The binder covered a largely helical, hydrophobic surface of an Rrf2 family transcriptional regulator from Actinomycetota, together with a neighbouring loop. All structures and binding changes described here came from computation, with nothing measured in the lab.

Target sequence: MRLEIMRRSDIALRAVRLLHREAATLRAAEIAARLESTAQFIPQVLTPLVKAGWIASEPGPRGGYRLTIEPSRRSILELVELIEGPTDNGVCVLRAGPCASDARCSLHDAWSAGRDALLRRLADEPVSPVPKKRSRKMTASSVKERNR

Starting binder, a 70-residue minibinder: GDDFIDKKIDKVVKEFSKEFSNDFAKEFLKDFLKNIAKAAIEDGLDPEEVLDQVAKNFAKDFKLLALIPN

Folding the sequences together gives this model.
């Protein structure tokens, strides 16, 4: 399967981040409006995430989609693979088919190295990082009023 | 250097940078296209034609860079 950024992966990532930020159940139409998509496309995009247990789909007038995992513990690569399927790793850049061992080319090696580096970076990137809420409140040495 | 190839690479990076703005993505794409052009030369191919084919045939793959946050 070829690694492509489709509108599906972009919308899926933004949907997960929206649900995380709102910490709420949102209807498809509301998600669509926020992401400048359509209420028809949102369910199609989210189906693989529902099947994987990342999002719950709830029926009824208070229903919709809600996040059921911690997105800071999932990588962007995992999300892309759920939406697009496993990454493709056999296509030679200048040829329509895979590069067999008898038809090696330096471009396949350069392309594979670049794709591997990109995939590694995506595997290291959380879907939604944990917000940092640090203030310099209790810096330990606030000193003169410490209990010493 | 080969100013013409560098100009081609910069043009490709500029087109894809309309879809992402983070510095990692820009630098990654520059380095990747330079390595592609070098590999084309090693294979005895015209690096400008190879860069054009890469830009046309795999443009969607480069959009993955837009998923990396700023």
């Amino acid at each position: 399967m070829r690694l492509e950024i489709m509108r599906r992966s972009d919308i899926a990532l933004r949907a997960v981040r929206l649900l995380h930020r709102e910490a709420a159940t949102l209807r498809a139409a509301e998600i669509a409006a926020r992401l400048e998509s359509t209420a028809q496309f949102i369910p199609q995009v989210l189906t693989p995430l529902v099947k994987a247990g990342w999002i719950a789909s709830e029926p009824g007038p208070r229903g919709g989609y809600r996040l059921t995992i911690e997105p800071s513990r999932r990588s962007i690569l995992e999300l892309v693979e759920l939406i697009e399927g496993p990454t493709d790793n056999g296509v030679c850049v200048l040829r329509a088919g895979p590069c067999a061992s008898d038809a090696r080319c330096s471009l396949h090696d350069a392309w594979s190295a670049g794709r591997d580096a990109l995939l590694r970076r995506l595997a290291d990137e959380p879907v939604s990082p944990v917000p940092k809420k640090r203030s310099r409140k209790m810096t330990a040495s606030s000193v003169k009023e410490r209990n010493r | 250097g080969d100013d013409f190839i560098d100009k081609k690479i910069d043009k490709v990076v500029k087109e894809f940078s309309k879809e992402f703005s983070n510095d990692f993505a820009k630098e990654f794409l520059k380095d990747f296209l330079k390595n592609i052009a070098k590999a084309a030369i090693e294979d005895g191919l015209d690096p400008e034609e190879v860069l054009d084919q890469v830009a046309k045939n795999f443009a969607k793959d480069f959009k993955l860079l837009a998923l990396i946050p700023n």

The binder's second helix lay along the target helix running from S106 to L122. Its third helix reached from the target loop around V93 and L94, past W111 and L118, to I5, D10, L13 and I76. Each round mutated the incumbent, the best design so far. Throughout, mutated residues belong to the binder and the residues they touch belong to the target.

## Round 1

F24Y, I36L, A39Q and A40N all fell in the second helix. F24 had rested on target R121, I36 on L107, A110 and W111, and A39 on S106 and L107, while A40 grazed L107.

With these mutations, the predicted association deteriorated sharply. No reliable pose emerged, so the cause was unclear, though larger polar groups may have crowded L107. The starting design stayed.

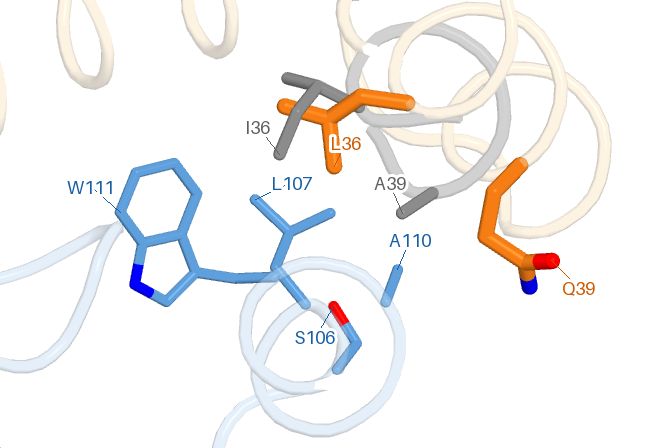
I36L and A39Q near target S106, L107, A110 and W111, with old side chains gray, new ones orange and target residues blue. These views use one predicted model apiece and draw its polar contacts as dashes; the text follows the consensus of the predictions, so the two can differ.

## Round 2

F58R, D61N and L65I altered the third helix, where F58 had touched target V93 and W111, D61 had touched W111, and L65 had touched L118.

Swapped into the incumbent, they impaired modelled binding and were dropped. N61 and I65 kept the old partners, but R58 found no stable contact. Losing a ring against V93 and W111 was the likeliest cost.

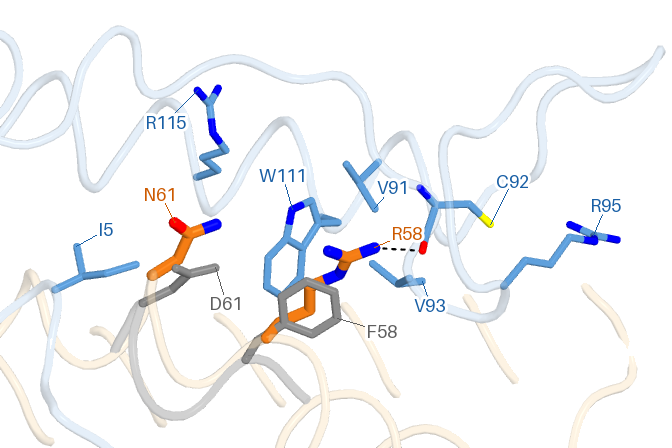
D61N and F58R with target V93, W111 and R115.

## Round 3

F32H, N35L and D43S came next. F32 had lain against target W111 and G114, N35 had brushed A110, and D43 had hydrogen-bonded to S106 and to the backbone of S106 and L107.

Introducing them greatly lowered predicted affinity, and none was kept. H32 and L35 retained their neighbours, while S43 bonded to S106 but lost the backbone bonds. That loss, or a smaller, more polar ring at 32, may have contributed.

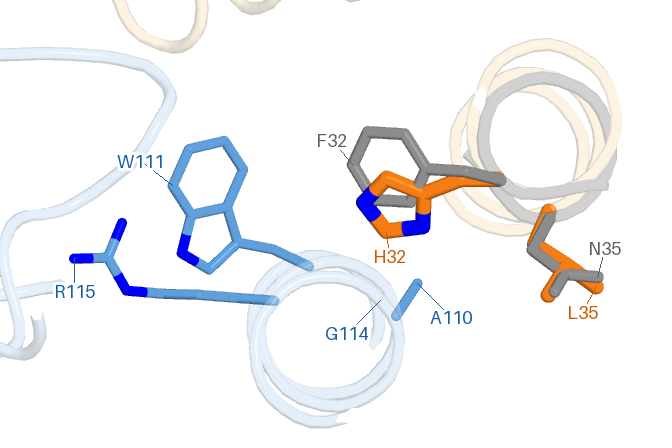
F32H and N35L beside target A110, W111 and G114.

## Round 4

F24L, L64A and I68Y replaced residues that had touched, respectively, target R121; V80, L118 and L122; and R121 and L122.

With this trio, the computed association weakened severely, leaving the incumbent in place. No pose could be trusted, but alanine was plausibly too small to fill the hydrophobic site of L64.

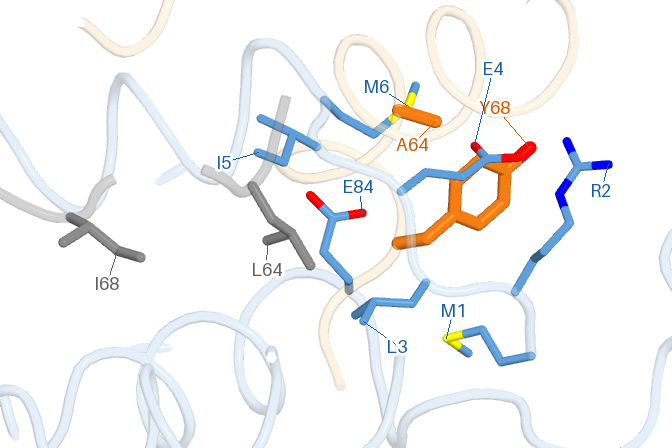
L64A and I68Y, laid onto the incumbent's pose, with target residues M1 to M6 and E84.

## Round 5

F32W, N57K and F58H were tried together. F32 had covered target W111 and G114, N57 had lacked a steady partner, and F58 had met V93 and W111.

The swap boosted predicted binding and became the incumbent. W32 extended its packing to R115 and L118 and hydrogen-bonded to the W111 backbone. Glycine has no side chain, so G114 probably left room for the broad indole. K57 bonded to the backbone of C92 and L94, and H58 to that of V93 while keeping the old ring's partners. Any of these could have helped.

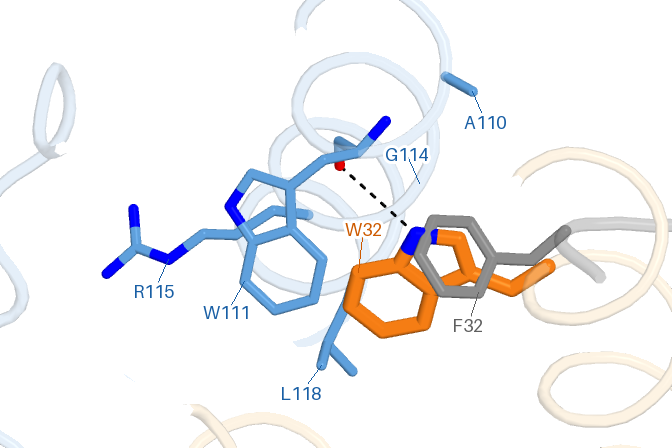
F32W among target A110, W111, G114, R115 and L118.

## Round 6

V50T, K63M and L67F all lay in the third helix. V50 had touched target L107, K63 had touched M6, and L67 had sat among M6, S9, D10, L13 and I76.

Introducing them raised expected affinity, and all were carried forward. T50 and F67 kept the same partners, and M63 only skimmed R2 and M6. The contacts explained little, though phenylalanine may have filled its pocket more fully.

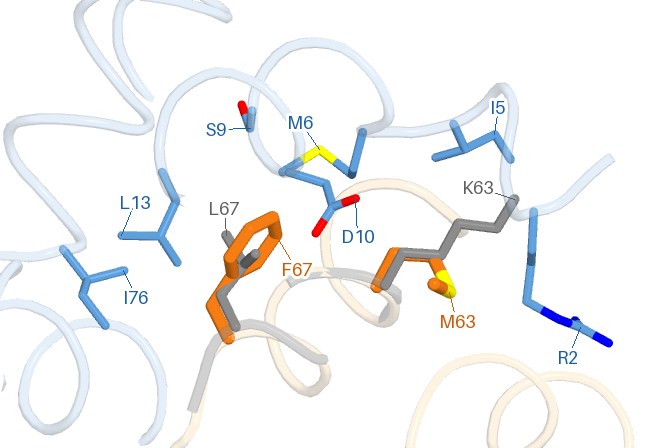
L67F and K63M near target R2, M6, S9, D10, L13 and I76.

## Round 7

E42Q, Q53M and L64V changed a hydrogen-bond partner of target S106, a residue grazing L94, and one packed against M6, L118 and L122.

With these mutations, the modelled association deteriorated, and they were discarded. Q42 kept its bond and M53 settled on L94, but V64 lost M6. Valine may have been too short for the site.

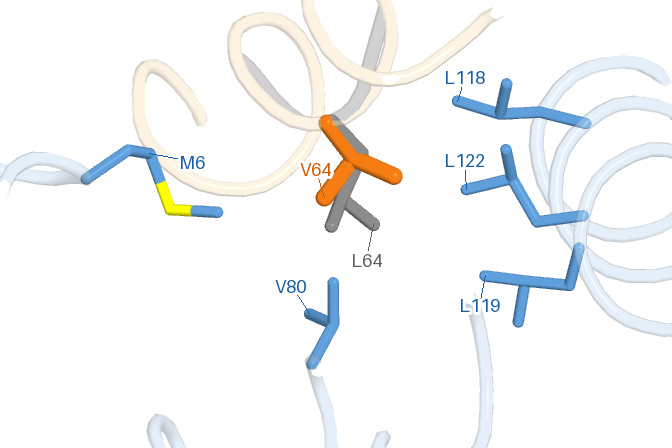
L64V with target M6, V80, L118 and L122.

## Round 8

This round combined E19L, F28W, I36E and F67L. E19, in a binder loop, had touched target R2 and L3; F28 had covered G114, A117 and L118; I36 had met L107; and F67 had occupied the pocket by L13 and I76.

Swapped in, they badly impaired predicted binding and were set aside. Without a dependable pose, a charge beside hydrophobic L107 and the missing ring at 67 remained only suspects.

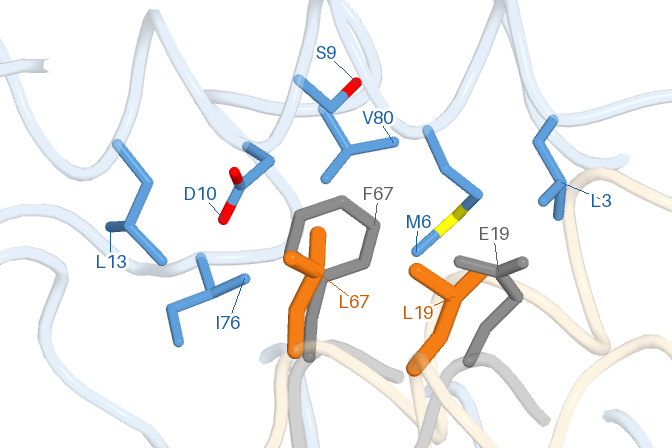
F67L and E19L with target L3, M6, D10, L13 and I76.

## Round 9

The mutations were F16L, E19D, A59L and D61T. F16 had made no consistent target contact, E19 had touched R2 and L3, A59 had grazed I5, and D61 had packed against W111 and formed a salt bridge with R115.

Introducing them raised computed affinity, giving a new incumbent. L59 packed against I5 and D19 hydrogen-bonded to the L3 backbone. T61 kept only W111, and L16 stayed off the interface. The added grip on the target's N-terminus may have outweighed the lost salt bridge.

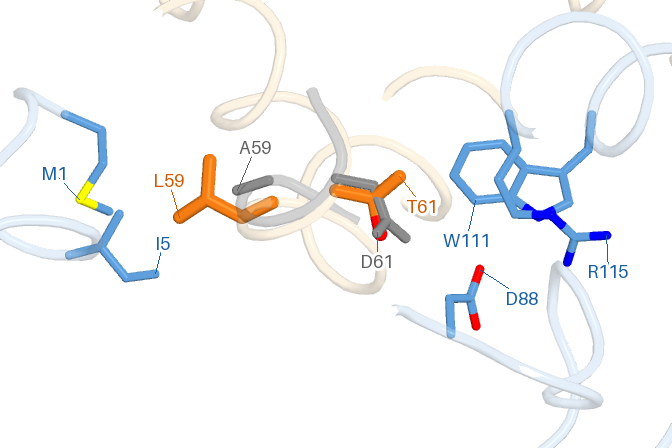
D61T and A59L near target I5, W111 and R115.

## Round 10

D19L, I36Y, K57Y and F67Y followed. D19 and K57 had bonded to the target backbone at L3 and C92, I36 had lightly touched L107, A110 and W111, and F67 had filled the pocket by L13 and I76.

With them, the predicted association deteriorated, so the incumbent stood. Both backbone bonds disappeared, and Y57 moved to R95. Y36 packed on V93, L107 and W111, while Y67 reached V80 and bonded to the D10 backbone. These additions evidently did not suffice, perhaps because tyrosine crowded either site.

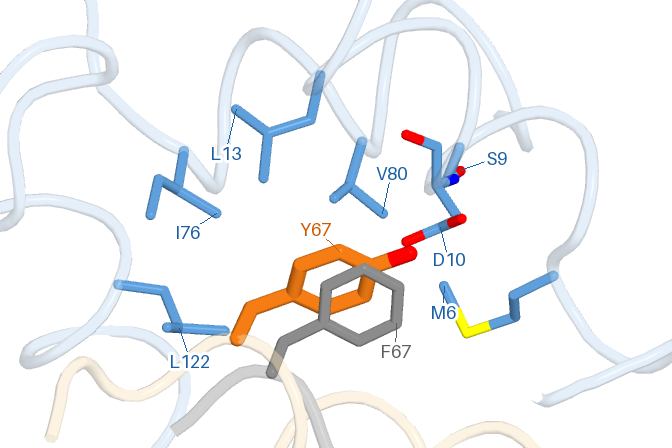
F67Y among target M6, S9, D10, L13, I76 and V80.

## Round 11

K60L, F62Y and F67M altered the third helix. K60 had touched target I5 and M6 and formed a salt bridge with E84, F62 had met W111, and F67 had occupied its pocket.

The swap impaired modelled binding and was rejected. L60 kept only I5, Y62 stayed on W111, and M67 traded D10 for V80. The lost charge pair or the replacement of a rigid ring by a flexible chain could explain this.

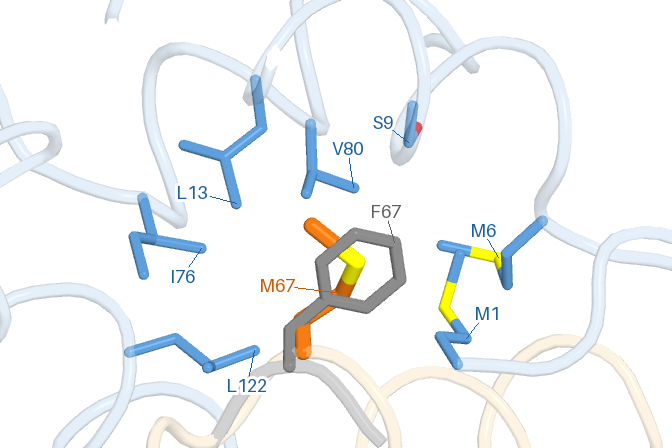
F67M with target M6, S9, L13, I76 and V80.

## Round 12

W32Q, D43E and T50S were combined. W32 had bonded to the backbone of target A110 and W111 and packed from W111 to L118. D43 had bonded to the backbone of S106 and L107, and T50 had touched L107.

Introducing them lowered predicted affinity steeply, and none survived. Q32 held only G114, E43 reached C105 but lost the L107 bond, and S50 merely brushed L94. Removing the indole was probably a major cost.

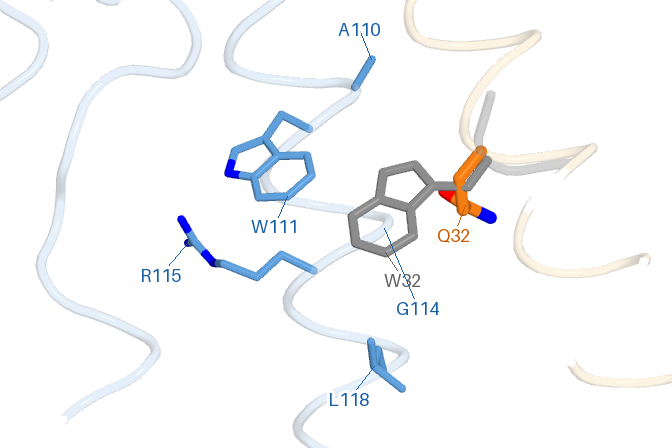
W32Q against target A110, W111, G114, R115 and L118.

## Round 13

W32H, I36V and E42D each shrank a side chain. W32 had spanned target A110 to L118, I36 had skimmed L107, A110 and W111, and E42 had bonded to S106.

With these mutations, the computed association weakened, and the incumbent remained. H32 kept W111 and G114 but lost R115, L118 and the backbone bonds, suggesting that its ring was too small. V36 changed little, and D42 lost its bond.

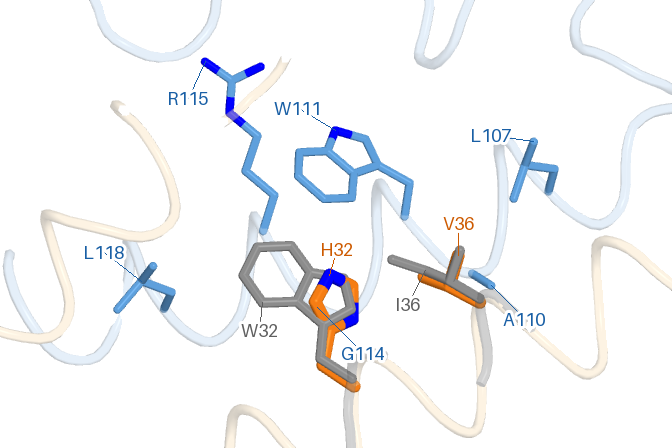
W32H and I36V near target L107, W111, G114 and L118.

## Round 14

D19Y, I36Y and L65W installed aromatic rings. D19 had held target R2 and L3, I36 had grazed L107, A110 and W111, and L65 had touched L118.

Swapped into the incumbent, they severely impaired expected binding and were dropped. Y19 made only glancing contacts, Y36 packed on V93, L107 and W111, and W65 stayed on L118. Binder F28 lost L118 and E42 lost its S106 bond, hinting that the bulk displaced the second helix.

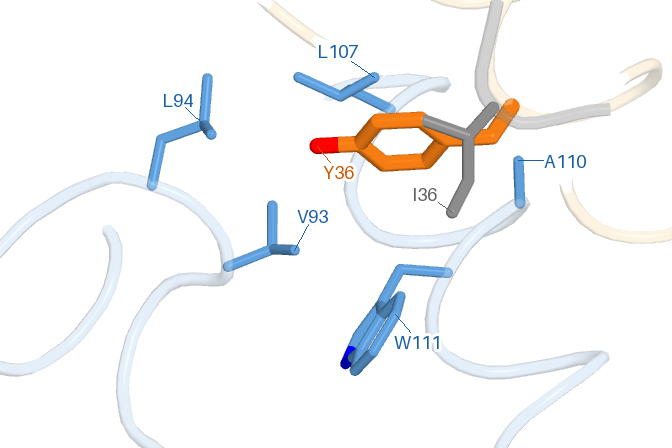
I36Y beside target V93, L107 and W111.

## Round 15

L59I, L64Q and I68P replaced residues that had touched, respectively, target I5; V80, T87, L118 and L122; and L118 and R121.

Introducing them greatly lowered predicted affinity, and the incumbent was retained. No credible pose resulted. A polar amide in a hydrophobic site, or proline constraining the binder's tail, might have been responsible.

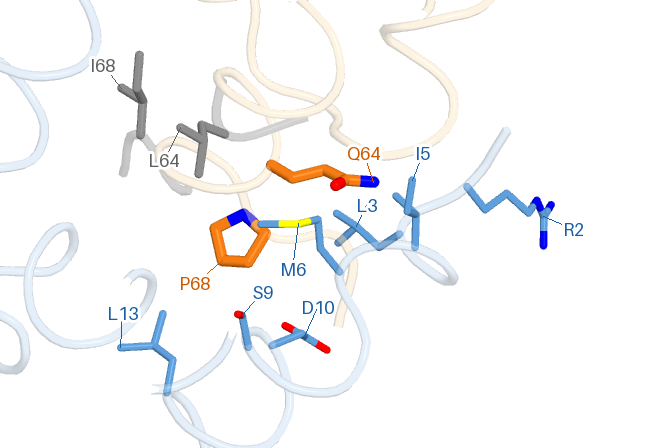
L64Q and I68P, laid onto the incumbent's pose, with target R2, L3, I5, M6, D10 and L13.

## Round 16

D19F, T61M and A66I came together. D19 had touched target R2 and bonded to the L3 backbone, T61 had met W111, and A66 had met L3.

With them, the predicted association held about level, and the incumbent stayed. F19 and I66 packed on L3, and M61 added T87 and R115. New packing may have offset the lost bond, or neither mattered much.

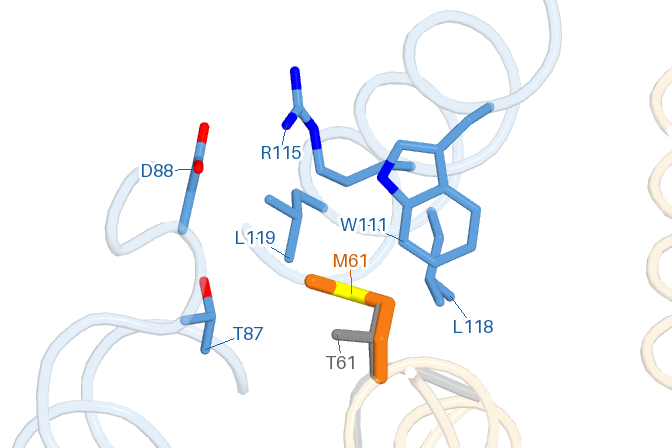
T61M with target T87, W111 and R115.

## Round 17

This round made F28W, W32S and T61Y. F28 had covered target G114, A117 and L118, W32 had spanned A110 to L118, and T61 had touched W111.

The swap impaired computed binding and was not kept. S32 scarcely reached G114. W28 bonded to the G114 backbone but lost A117, while Y61 added T87, R115, L119 and a bond to the D88 backbone. The new rings apparently could not replace the indole at 32.

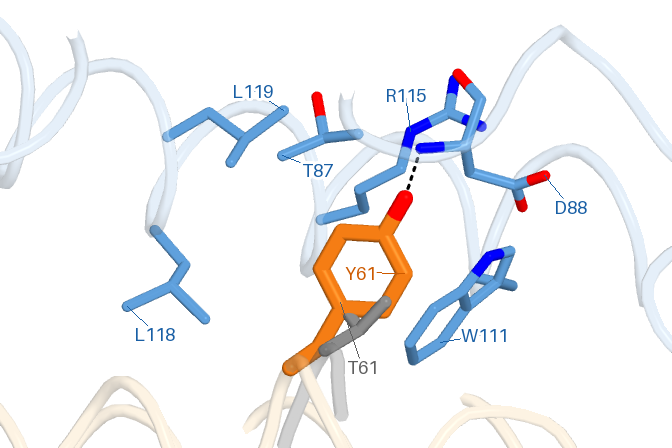
T61Y among target T87, D88, W111, R115 and L119.

## Round 18

W32F, K60H and F67L were tried next. W32 had lain over target G114, K60 had paired with E84, and F67 had touched M6, S9, D10, L13 and I76.

Introducing them lowered modelled affinity, leaving the incumbent unchanged. F32 lost L118 and the backbone bonds, H60 touched E84 without a salt bridge, and L67 lost S9 and L13. Each loss could have contributed.

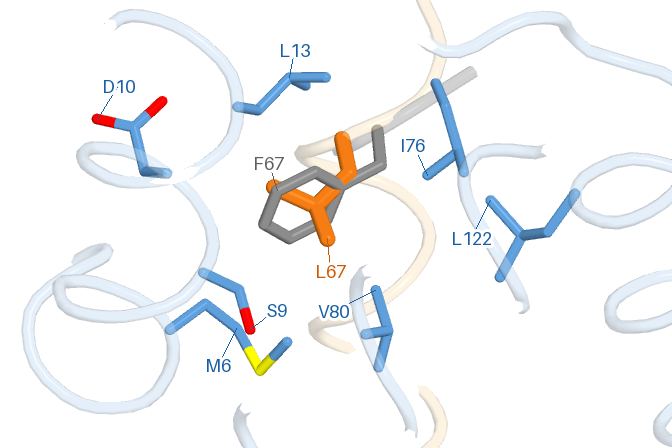
F67L with target M6, S9, D10, L13 and I76.

## Round 19

The mutations were D43N, K57Y and L65V. D43 had bonded to the backbone of target S106 and L107, K57 had bonded to that of C92 and touched V93 and L94, and L65 had met L118.

With them, the predicted association roughly held, and the incumbent stood. N43 bonded to S106, Y57 packed along V91, L94 and R95, and V65 kept L118. The lost backbone bonds therefore seemed replaceable, at least in this combination.

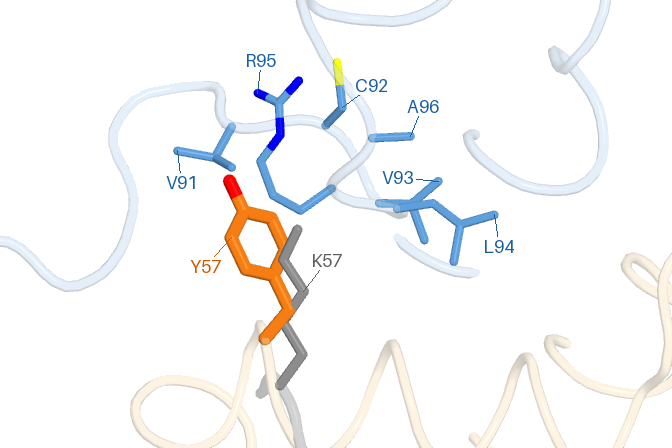
K57Y along target V91, C92, V93, L94 and R95.

## What the predictions favored

The best design came from round 9 and carried F16L, E19D, F32W, V50T, N57K, F58H, A59L, D61T, K63M and L67F. It had a confidently modelled interface and was predicted to bind far better than the start.

Final binder: GDDFIDKKIDKVVKELSKDFSNDFAKEFLKDWLKNIAKAAIEDGLDPEETLDQVAKKHLKTFMLLAFIPN

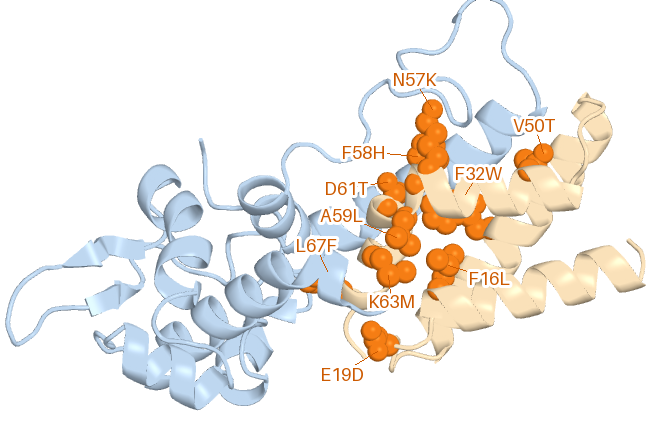
The final complex, with the target pale blue, the binder pale orange and side chains that differ from the start as orange spheres.

Because mutations always came in groups, these preferences were inferences. The predictions favored tryptophan at binder position 32, over target W111 and G114; leucine at 64, against V80, L118 and L122; and phenylalanine at 67, by M6, L13 and I76. Every set that replaced one of these fared worse.

Around that core, they favored phenylalanine at 28, histidine at 58 by V93 and W111, leucine at 59 on I5, isoleucine at 68 by R121, and lysine at 60 opposite E84. Positions 19, 43, 57, 61 and 65 tolerated some substitutions, though position 43 fared best with aspartate or asparagine beside S106.

The changes to avoid were smaller or more polar side chains at 32 and 64, loss of the ring at 58 or 67, loss of the positive charge at 60, and added bulk or charge at 36 beside L107. Extra contacts alone did not reliably improve predicted binding.